Biochemist: The target is a TIGR01244 family protein from Sphingomonadales, possibly a single domain of it: MTICKHLSPNLAVRPQLGPAEIGELAAQGFKGIINARPDDEEPGQPKSSELEAEANRHGLAYTHIPVIPGQATPDDGIRFAEALRQCDGKVISFCRSGARAASLWELAGKPQ

The starting binder is a nanobody, numbered sequentially rather than by an antibody scheme: QVQLQESGGGLVQPGGSLRLSCAASGSISSYLFVGWYRQPPGKQREWVATINNVDLLFYADSVKGRFAISRDNAKNTVYLQMNDLKPEDTAVYYCNAQNLRTGSWGQGTQVTVSS

Predicted starting complex, target first:
């Protein structure tokens, strides 16, 4: 069961997802994934490249915007806003807990 | 495309304060980000502070608690209040107005913090 929070009609945020969950997200109608987590933050963490490959297999857009906690920059906000604009549908974003993904949304001006 | 002009730079002792101003030729309220960058001697330009289009404020870790960004939309002006200045704050400070596709930069104003 995926625990997520809906920040807008087109954006949900959640804790770290695994490759096996990506097919479920596609079935639920998500069209894109934004990974806000740097690779190698903890043992056993799926690589972004691994998640991207699985997203591609299911036709989901995938963007990696790695953010160190508390250190998002305007460039990260631009990338986040652009990733949302380019998806025709619902997007889910994640990091370890979802907090960085939510912070990127705020930095980007809380796009709908 | 808006034009930006910085002012208020100068020489200041460590622990001192300066207020930078950035005058814009037109409205800056519609830009996604308006803010400040700086380029220390011999280093790459780095981000300092930003106001986004929903009036949230963001700061680089190195300046949190010492710098305050603000703007006056009626005057099309952005400010950077810099307190407790340190030698590592020495840089050319640039104003920037940025949207998703394009941005405008000022010419910069020098800030030198020297004992």
């Amino acid at each position: 069961m995926t625990i997520c929070k809906h920040l807008s009609p087109n954006l949900a945020v959640r804790p770290q997802l695994g490759p096996a969950e990506i097919g479920e997200l596609a079935a639920q109608g998500f069209k894109g994934i934004i990974n806000a987590r740097p690779d190698d933050e903890e043992p056993g963490q799926p690589k972004s490249s691994e998640l991207e490959a699985e997203a591609n297999r299911h036709g989901l857009a995938y963007t990696h915007i790695p953010v160190i906690p508390g250190q998002a920059t305007p460039d990260d906000g631009i990338r986040f806003a652009e990733a949302l604009r380019q998806c025709d549908g619902k997007v889910i974003s994640f990091c370890r807990s979802g907090a960085r993904a939510a912070s990127l949304w705020e930095l980007a001006g809380k796009p709908q | 495309q808006v034009q930006l002009q910085e002012s208020g730079g100068g020489l200041v002792q460590p622990g001192g304060s300066l207020r930078l101003s950035c005058a814009a030729s037109g409205s800056i309220s519609s830009y996604l980000f308006v803010g400040w960058y700086r380029q220390p001697p011999g280093k790459q330009r780095e981000w300092v502070a930003t106001i986004n289009n929903v009036d949230l404020l963001f700061y680089a870790d190195s300046v949190k608690g010492r710098f305050a960004i603000s703007r006056d939309n009626a005057k099309n002006t952005v400010y950077l209040q810099m307190n407790d200045l340190k030698p590592e704050d020495t840089a050319v400070y640039y104003c920037n107005a940025q949207n998703l596709r394009t941005g405008s930069w000022g010419q910069g104003t020098q800030v030198t913090v020297s004992s």

Where do they meet?

Structural biologist: The site spans helical target residues from Pro74 to Arg85 and Glu106 to Ala108, plus adjoining loops. The binder's Phe33 lies against target Pro74, Gly77, Ile78 and Leu107, and its Asn52 hydrogen-bonds to the backbone of target Glu106 and Leu107. All structures and outcomes here are computed, not measured.

Biochemist: Does Val54Leu, in CDR2, favour or disfavour complex formation?

Structural biologist: It is predicted to favour it, and the edit is carried forward. Valine meets only target Gly109, while leucine also reaches Lys110. The extra length probably lets it rest against the hydrocarbon part of that lysine.

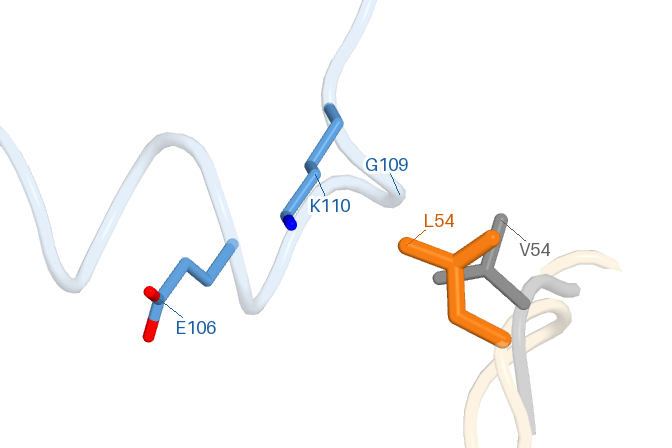
Val54Leu beside target Glu106, Gly109 and Lys110, with the old side chain gray, the new one orange and target residues blue. In every panel, a dashed line is a polar contact in that particular model; only those that persist from model to model count as bonds in the text.

Biochemist: What happens to affinity with Phe33Asn, in CDR1?

Structural biologist: Predicted affinity falls sharply. Phenylalanine covers target Pro74, Ile78 and Leu107, whereas the variant has no reliable placement. A small polar amide seems a poor cover for that greasy patch.

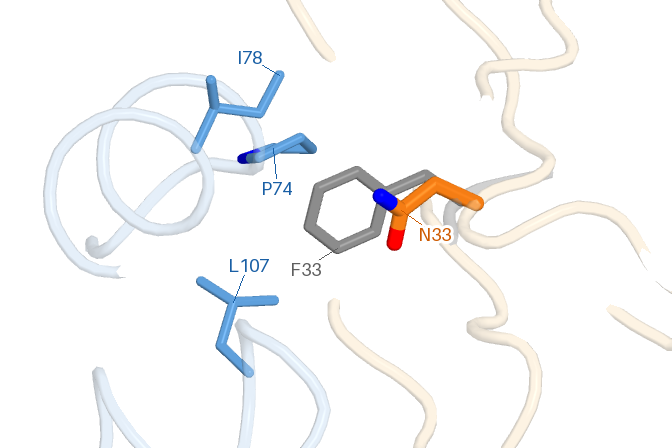
Phe33Asn, laid onto the earlier pose, with target Pro74, Ile78 and Leu107.

Biochemist: Are Tyr31Ile and Val34Ile in CDR1, with Arg101Leu in CDR3, an improvement or a regression?

Structural biologist: A large predicted regression, with no dependable pose. Binder residues 31 and 34 have no steady target contact beforehand, and Arg101 sits near the like charge of target Arg85. Removing that repulsion might be expected to help, so the contacts don't explain this, and no single edit can be blamed.

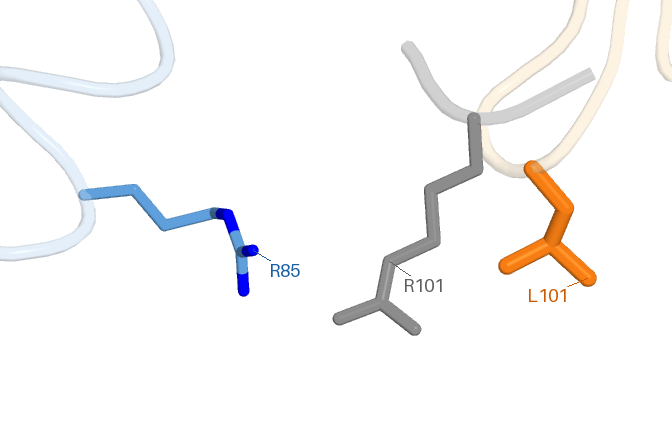
Arg101Leu, laid onto the earlier pose, with target Arg85.

Biochemist: How does binding shift with Leu54Ile and Leu56Ile in CDR2, plus Leu100Ser in CDR3?

Structural biologist: Steeply downward in the prediction, and the pose becomes uncertain. The three leucines touch target Gly109 and Lys110, Glu106, and Ile78, respectively. Serine would offer Ile78 little nonpolar surface, but this candidate can't separate the edits.

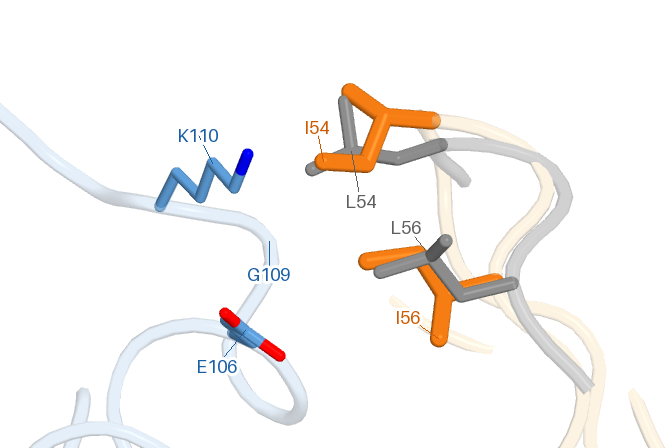
Leu54Ile and Leu56Ile with target Glu106, Gly109 and Lys110.

Biochemist: What's the outcome of Phe33Leu?

Structural biologist: No meaningful predicted shift, so Phe33 stays. Leucine keeps target Pro74 and Ile78 but loses Leu107. Elsewhere, binder Leu100 gains target Ala81, while framework contacts with target Gly70 and Gln71 go. A sizeable nonpolar side chain apparently suffices without a ring.

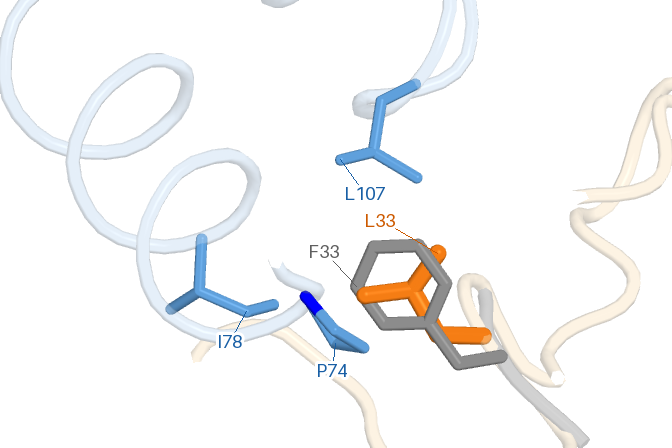
Phe33Leu with target Pro74, Ile78 and Leu107.

Biochemist: Is the complex favoured by Leu32Gln, in CDR1?

Structural biologist: It is strongly disfavoured in the model. Leucine only grazes target Ala108 and Gly109, yet with glutamine the binder finds no convincing position. The amide may lack a polar partner there.

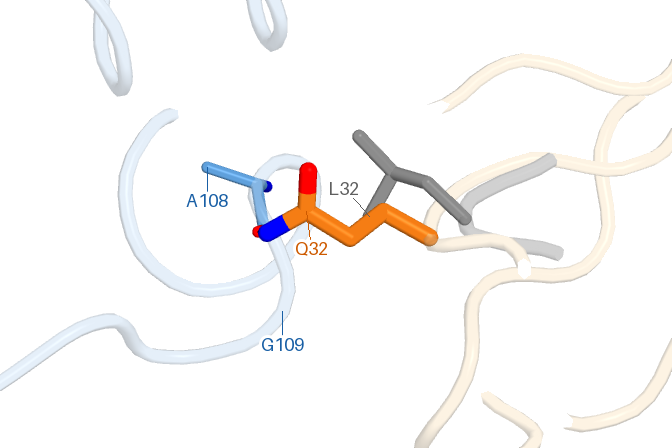
Leu32Gln with target Ala108 and Gly109.

Biochemist: What does Phe33His do to affinity?

Structural biologist: Computed affinity drops a long way. Histidine still touches target Pro74 and Ile78, and hydrogen-bonds to the backbone of Leu107, but binder Asn52 loses its own bond to that backbone. A polar ring may compete with Asn52 while covering the patch less well.

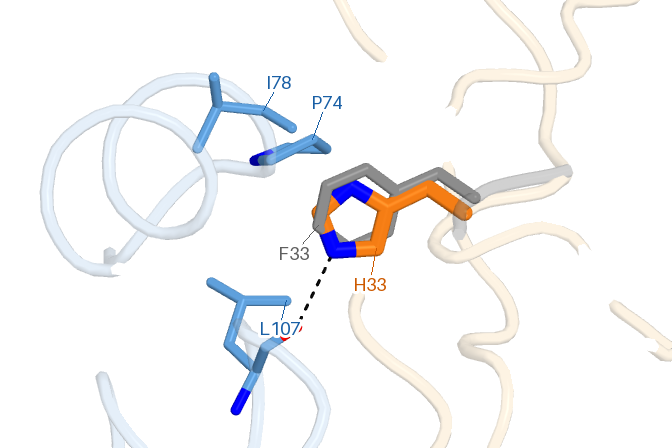
Phe33His with target Pro74, Ile78 and Leu107.

Biochemist: Is Leu32Tyr better or worse than the best design so far?

Structural biologist: Much worse, by prediction. Leucine's light touch on target Ala108 and Gly109 gives way to an unresolved pose. The rigid, hydroxyl-tipped ring may be too bulky or too polar here.

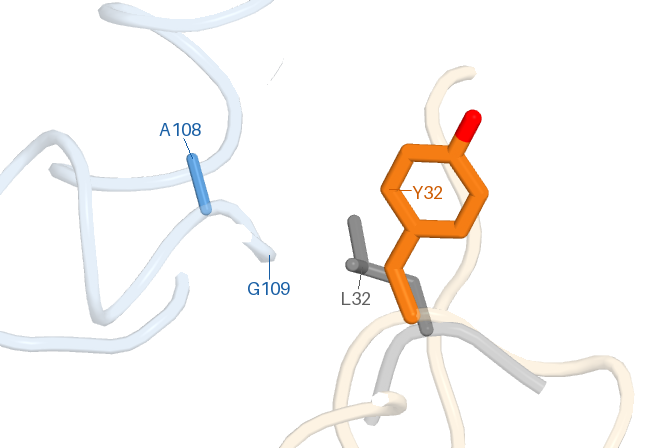
Leu32Tyr with target Ala108 and Gly109.

Biochemist: Does binding shift with Leu32Met?

Structural biologist: Modelled binding shifts upward, and Met32 is kept. Where leucine skims the surface, methionine settles against target Ile78 and Ala108. Binder Leu100 also gains target Glu82, though binder Asp61 loses target Gln71. Methionine probably fits because it is slimmer than tyrosine, less polar than glutamine and longer than leucine.

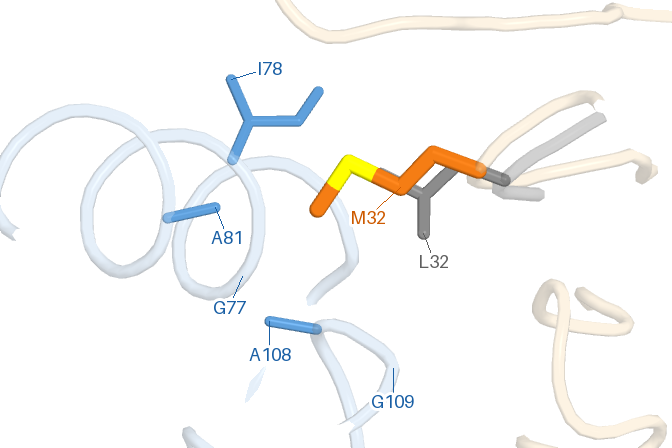
Leu32Met with target Gly77, Ile78, Ala81, Ala108 and Gly109.

Biochemist: What comes of Leu54Trp?

Structural biologist: A large reduction in predicted binding. Tryptophan retains target Gly109 and Lys110 and even adds a hydrogen bond to the Gly109 backbone, so the contacts don't account for it. The indole may simply be too large for this spot.

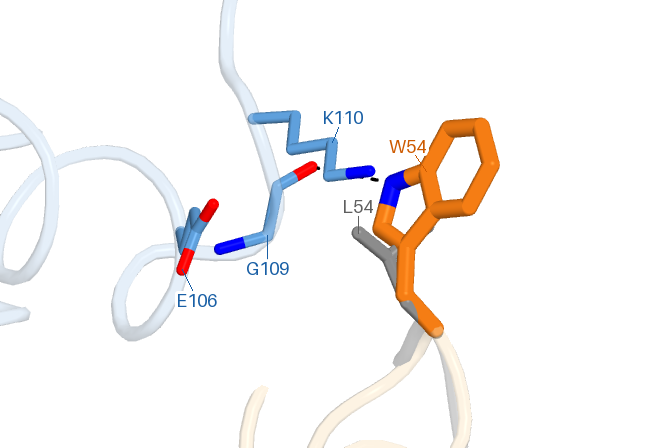
Leu54Trp with target Glu106, Gly109 and Lys110.

Biochemist: Is complex formation favoured by Asn53Val in CDR2, with Gln98Ser and Leu100His in CDR3?

Structural biologist: It is predicted to be heavily disfavoured, with no trustworthy pose. Beforehand, Asn53 brushes target Ala108 and Gly109, Gln98 meets Ile78, and Leu100 spans Ile78, Ala81 and Glu82. Disturbing two partners of Ile78 could be costly, but the edits aren't isolated.

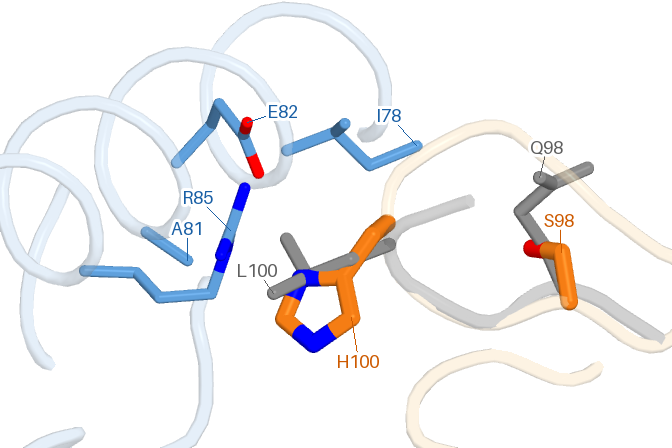
Leu100His and Gln98Ser, laid onto the earlier pose, with target Ile78, Ala81, Glu82 and Arg85.

Biochemist: What happens to affinity with Leu54Ile alone?

Structural biologist: Predicted affinity holds steady, and Leu54 remains. Isoleucine reaches the same target Gly109 and Lys110, although binder Leu100 loses target Glu82. This suggests the earlier triple edit suffered from Leu56Ile, Leu100Ser or the combination.

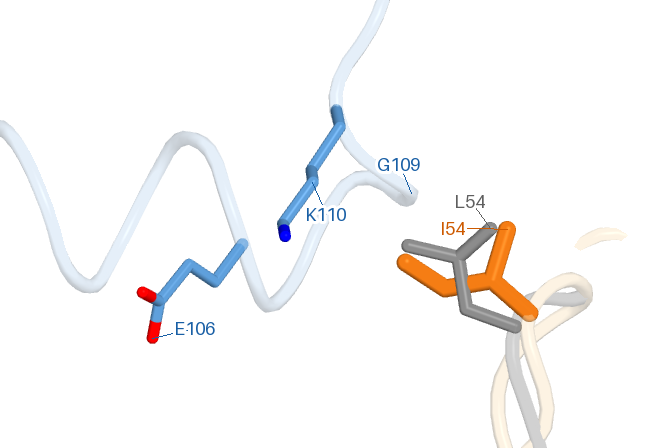
Leu54Ile with target Glu106, Gly109 and Lys110.

Biochemist: Is Phe33Val an improvement or a regression?

Structural biologist: A severe computed regression. The ring's contacts with target Pro74, Ile78 and Leu107 give way to no clear binding mode. Since leucine is tolerated, valine is probably too short: being nonpolar isn't enough.

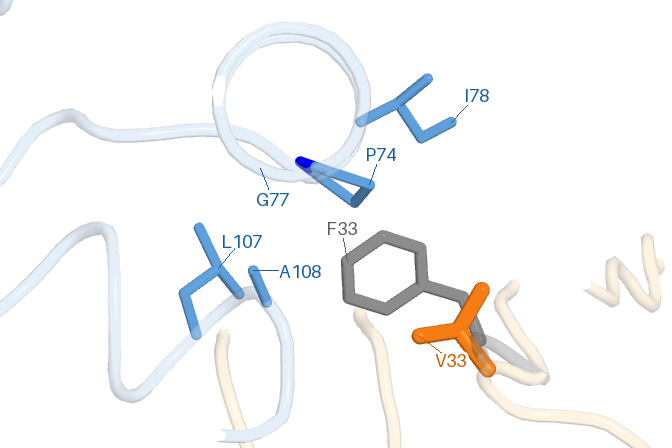
Phe33Val, laid onto the earlier pose, with target Pro74, Gly77, Ile78, Leu107 and Ala108.

Biochemist: Which way does binding move with Gln98Arg, Asn99Asp and Gly103Asn, all in CDR3?

Structural biologist: Upward in the prediction, and all three are carried forward. Arg98 keeps glutamine's contact with target Ile78 and adds a salt bridge to Asp75. Residue 99 goes from no steady contact to grazing Ile78, and residue 103 has none before or after. Binder Met32 gains target Ala81, and binder Phe33 gains target Gly77. The salt bridge is a plausible contributor, but the credit belongs to the set.

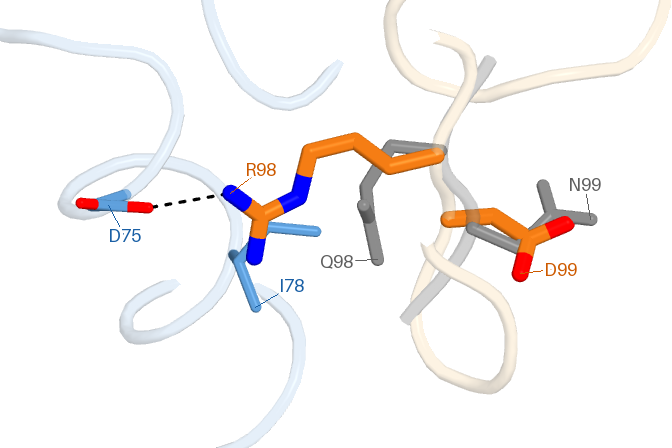
Gln98Arg and Asn99Asp with target Asp75 and Ile78.

Biochemist: What's the outcome of Phe33Tyr, Leu56Phe and Leu100Arg together?

Structural biologist: A big predicted reduction. Tyr33 hydrogen-bonds to the backbone of target Leu107 but loses Gly77. Phe56 keeps target Glu106 and adds Lys110. Arg100 gives up target Ile78 and forms a salt bridge with Glu82, close to the like charge of Arg85. Binder Met32 also loses target Ala81. Repulsion and lost nonpolar contact may outweigh the new bonds, though no one edit is singled out.

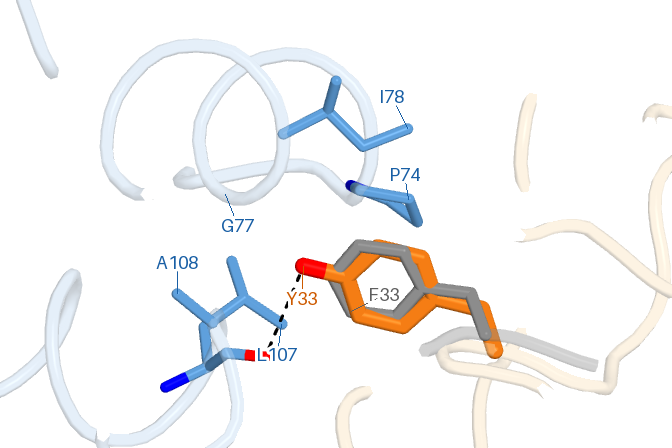
Phe33Tyr with target Pro74, Gly77, Ile78, Leu107 and Ala108.

Biochemist: Does Asn53Thr favour or disfavour the complex?

Structural biologist: Neither, in the model, so Asn53 stays. Asparagine skims target Ala108 and Gly109, and threonine only Gly109. Such marginal contact probably leaves little to lose.

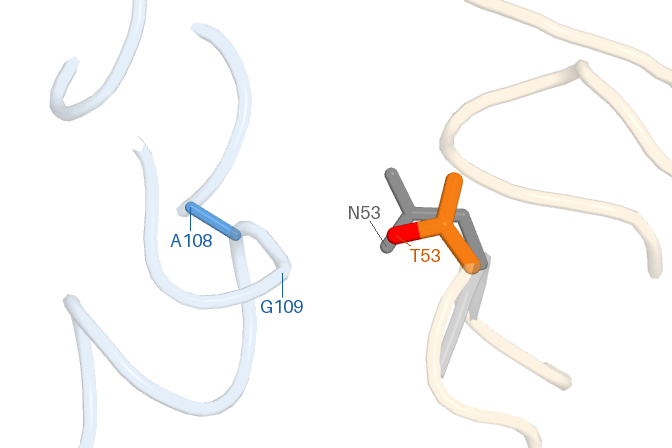
Asn53Thr with target Ala108 and Gly109.

Biochemist: How does affinity respond to Leu56Tyr?

Structural biologist: It is expected to hold steady, and Leu56 is retained. Leucine rests on target Glu106, whereas tyrosine lies against Lys110 and hydrogen-bonds to it. That looks like an even trade.

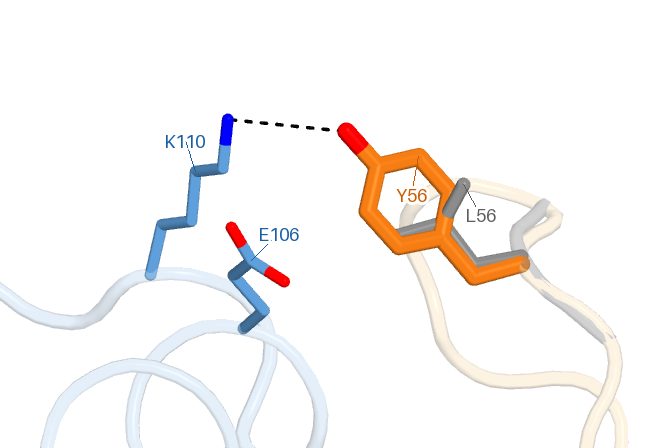
Leu56Tyr with target Glu106 and Lys110.

Biochemist: Does Asp99Ile improve on the best design so far?

Structural biologist: It is a large predicted regression. Aspartate grazes target Ile78, and isoleucine has no steady contact. Elsewhere, the binder's Met32, Phe33 and Leu100 lose target Ala81, Gly77 and Ile78, respectively. Binder Arg101 gains a salt bridge to target Glu82, and binder Lys64 a backbone hydrogen bond to target Gly70, without making up the loss. Asp99 may help shape CDR3, positioning its neighbours.

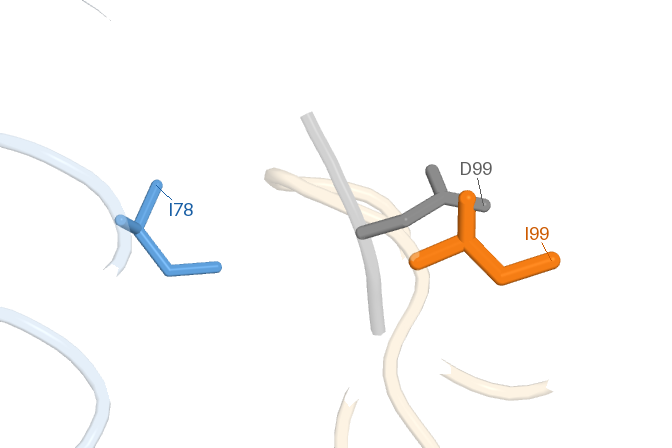
Asp99Ile with target Ile78.

Biochemist: Which design is best overall?

Structural biologist: The one with Leu32Met, Val54Leu, Gln98Arg, Asn99Asp and Gly103Asn. It is predicted to bind far better than the start, with a confidently modelled interface: QVQLQESGGGLVQPGGSLRLSCAASGSISSYMFVGWYRQPPGKQREWVATINNLDLLFYADSVKGRFAISRDNAKNTVYLQMNDLKPEDTAVYYCNARDLRTNSWGQGTQVTVSS

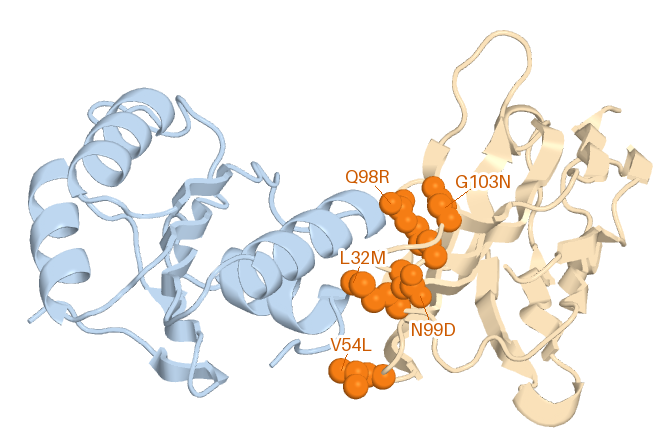
The whole final complex, with the target pale blue, the binder pale orange and side chains that differ from the start as orange spheres.

Biochemist: So what does this target want from a binder?

Structural biologist: The predictions favour nonpolar cover around target Pro74, Ile78 and Leu107. That means phenylalanine or leucine at binder position 33, flexible methionine at 32, and leucine or isoleucine at 54, reaching target Gly109 and Lys110. They also favour the CDR3 set of Arg98, Asp99 and Asn103, with the arginine paired to target Asp75.

The binder's Trp47, Thr50, Phe58 and backbone-bonding Asn52 support the interface but are never varied. Its Leu100 lies on target Ile78 and Glu82, and is replaced only in combinations, all predicted to be much worse. Binder position 53 tolerates threonine, and 56 tyrosine.

The predictions argue against small or polar side chains at binder position 33, glutamine or tyrosine at 32, tryptophan at 54 and isoleucine at 99. They also disfavour designs that gain a hydrogen bond or salt bridge while losing nonpolar contact with the target's helices.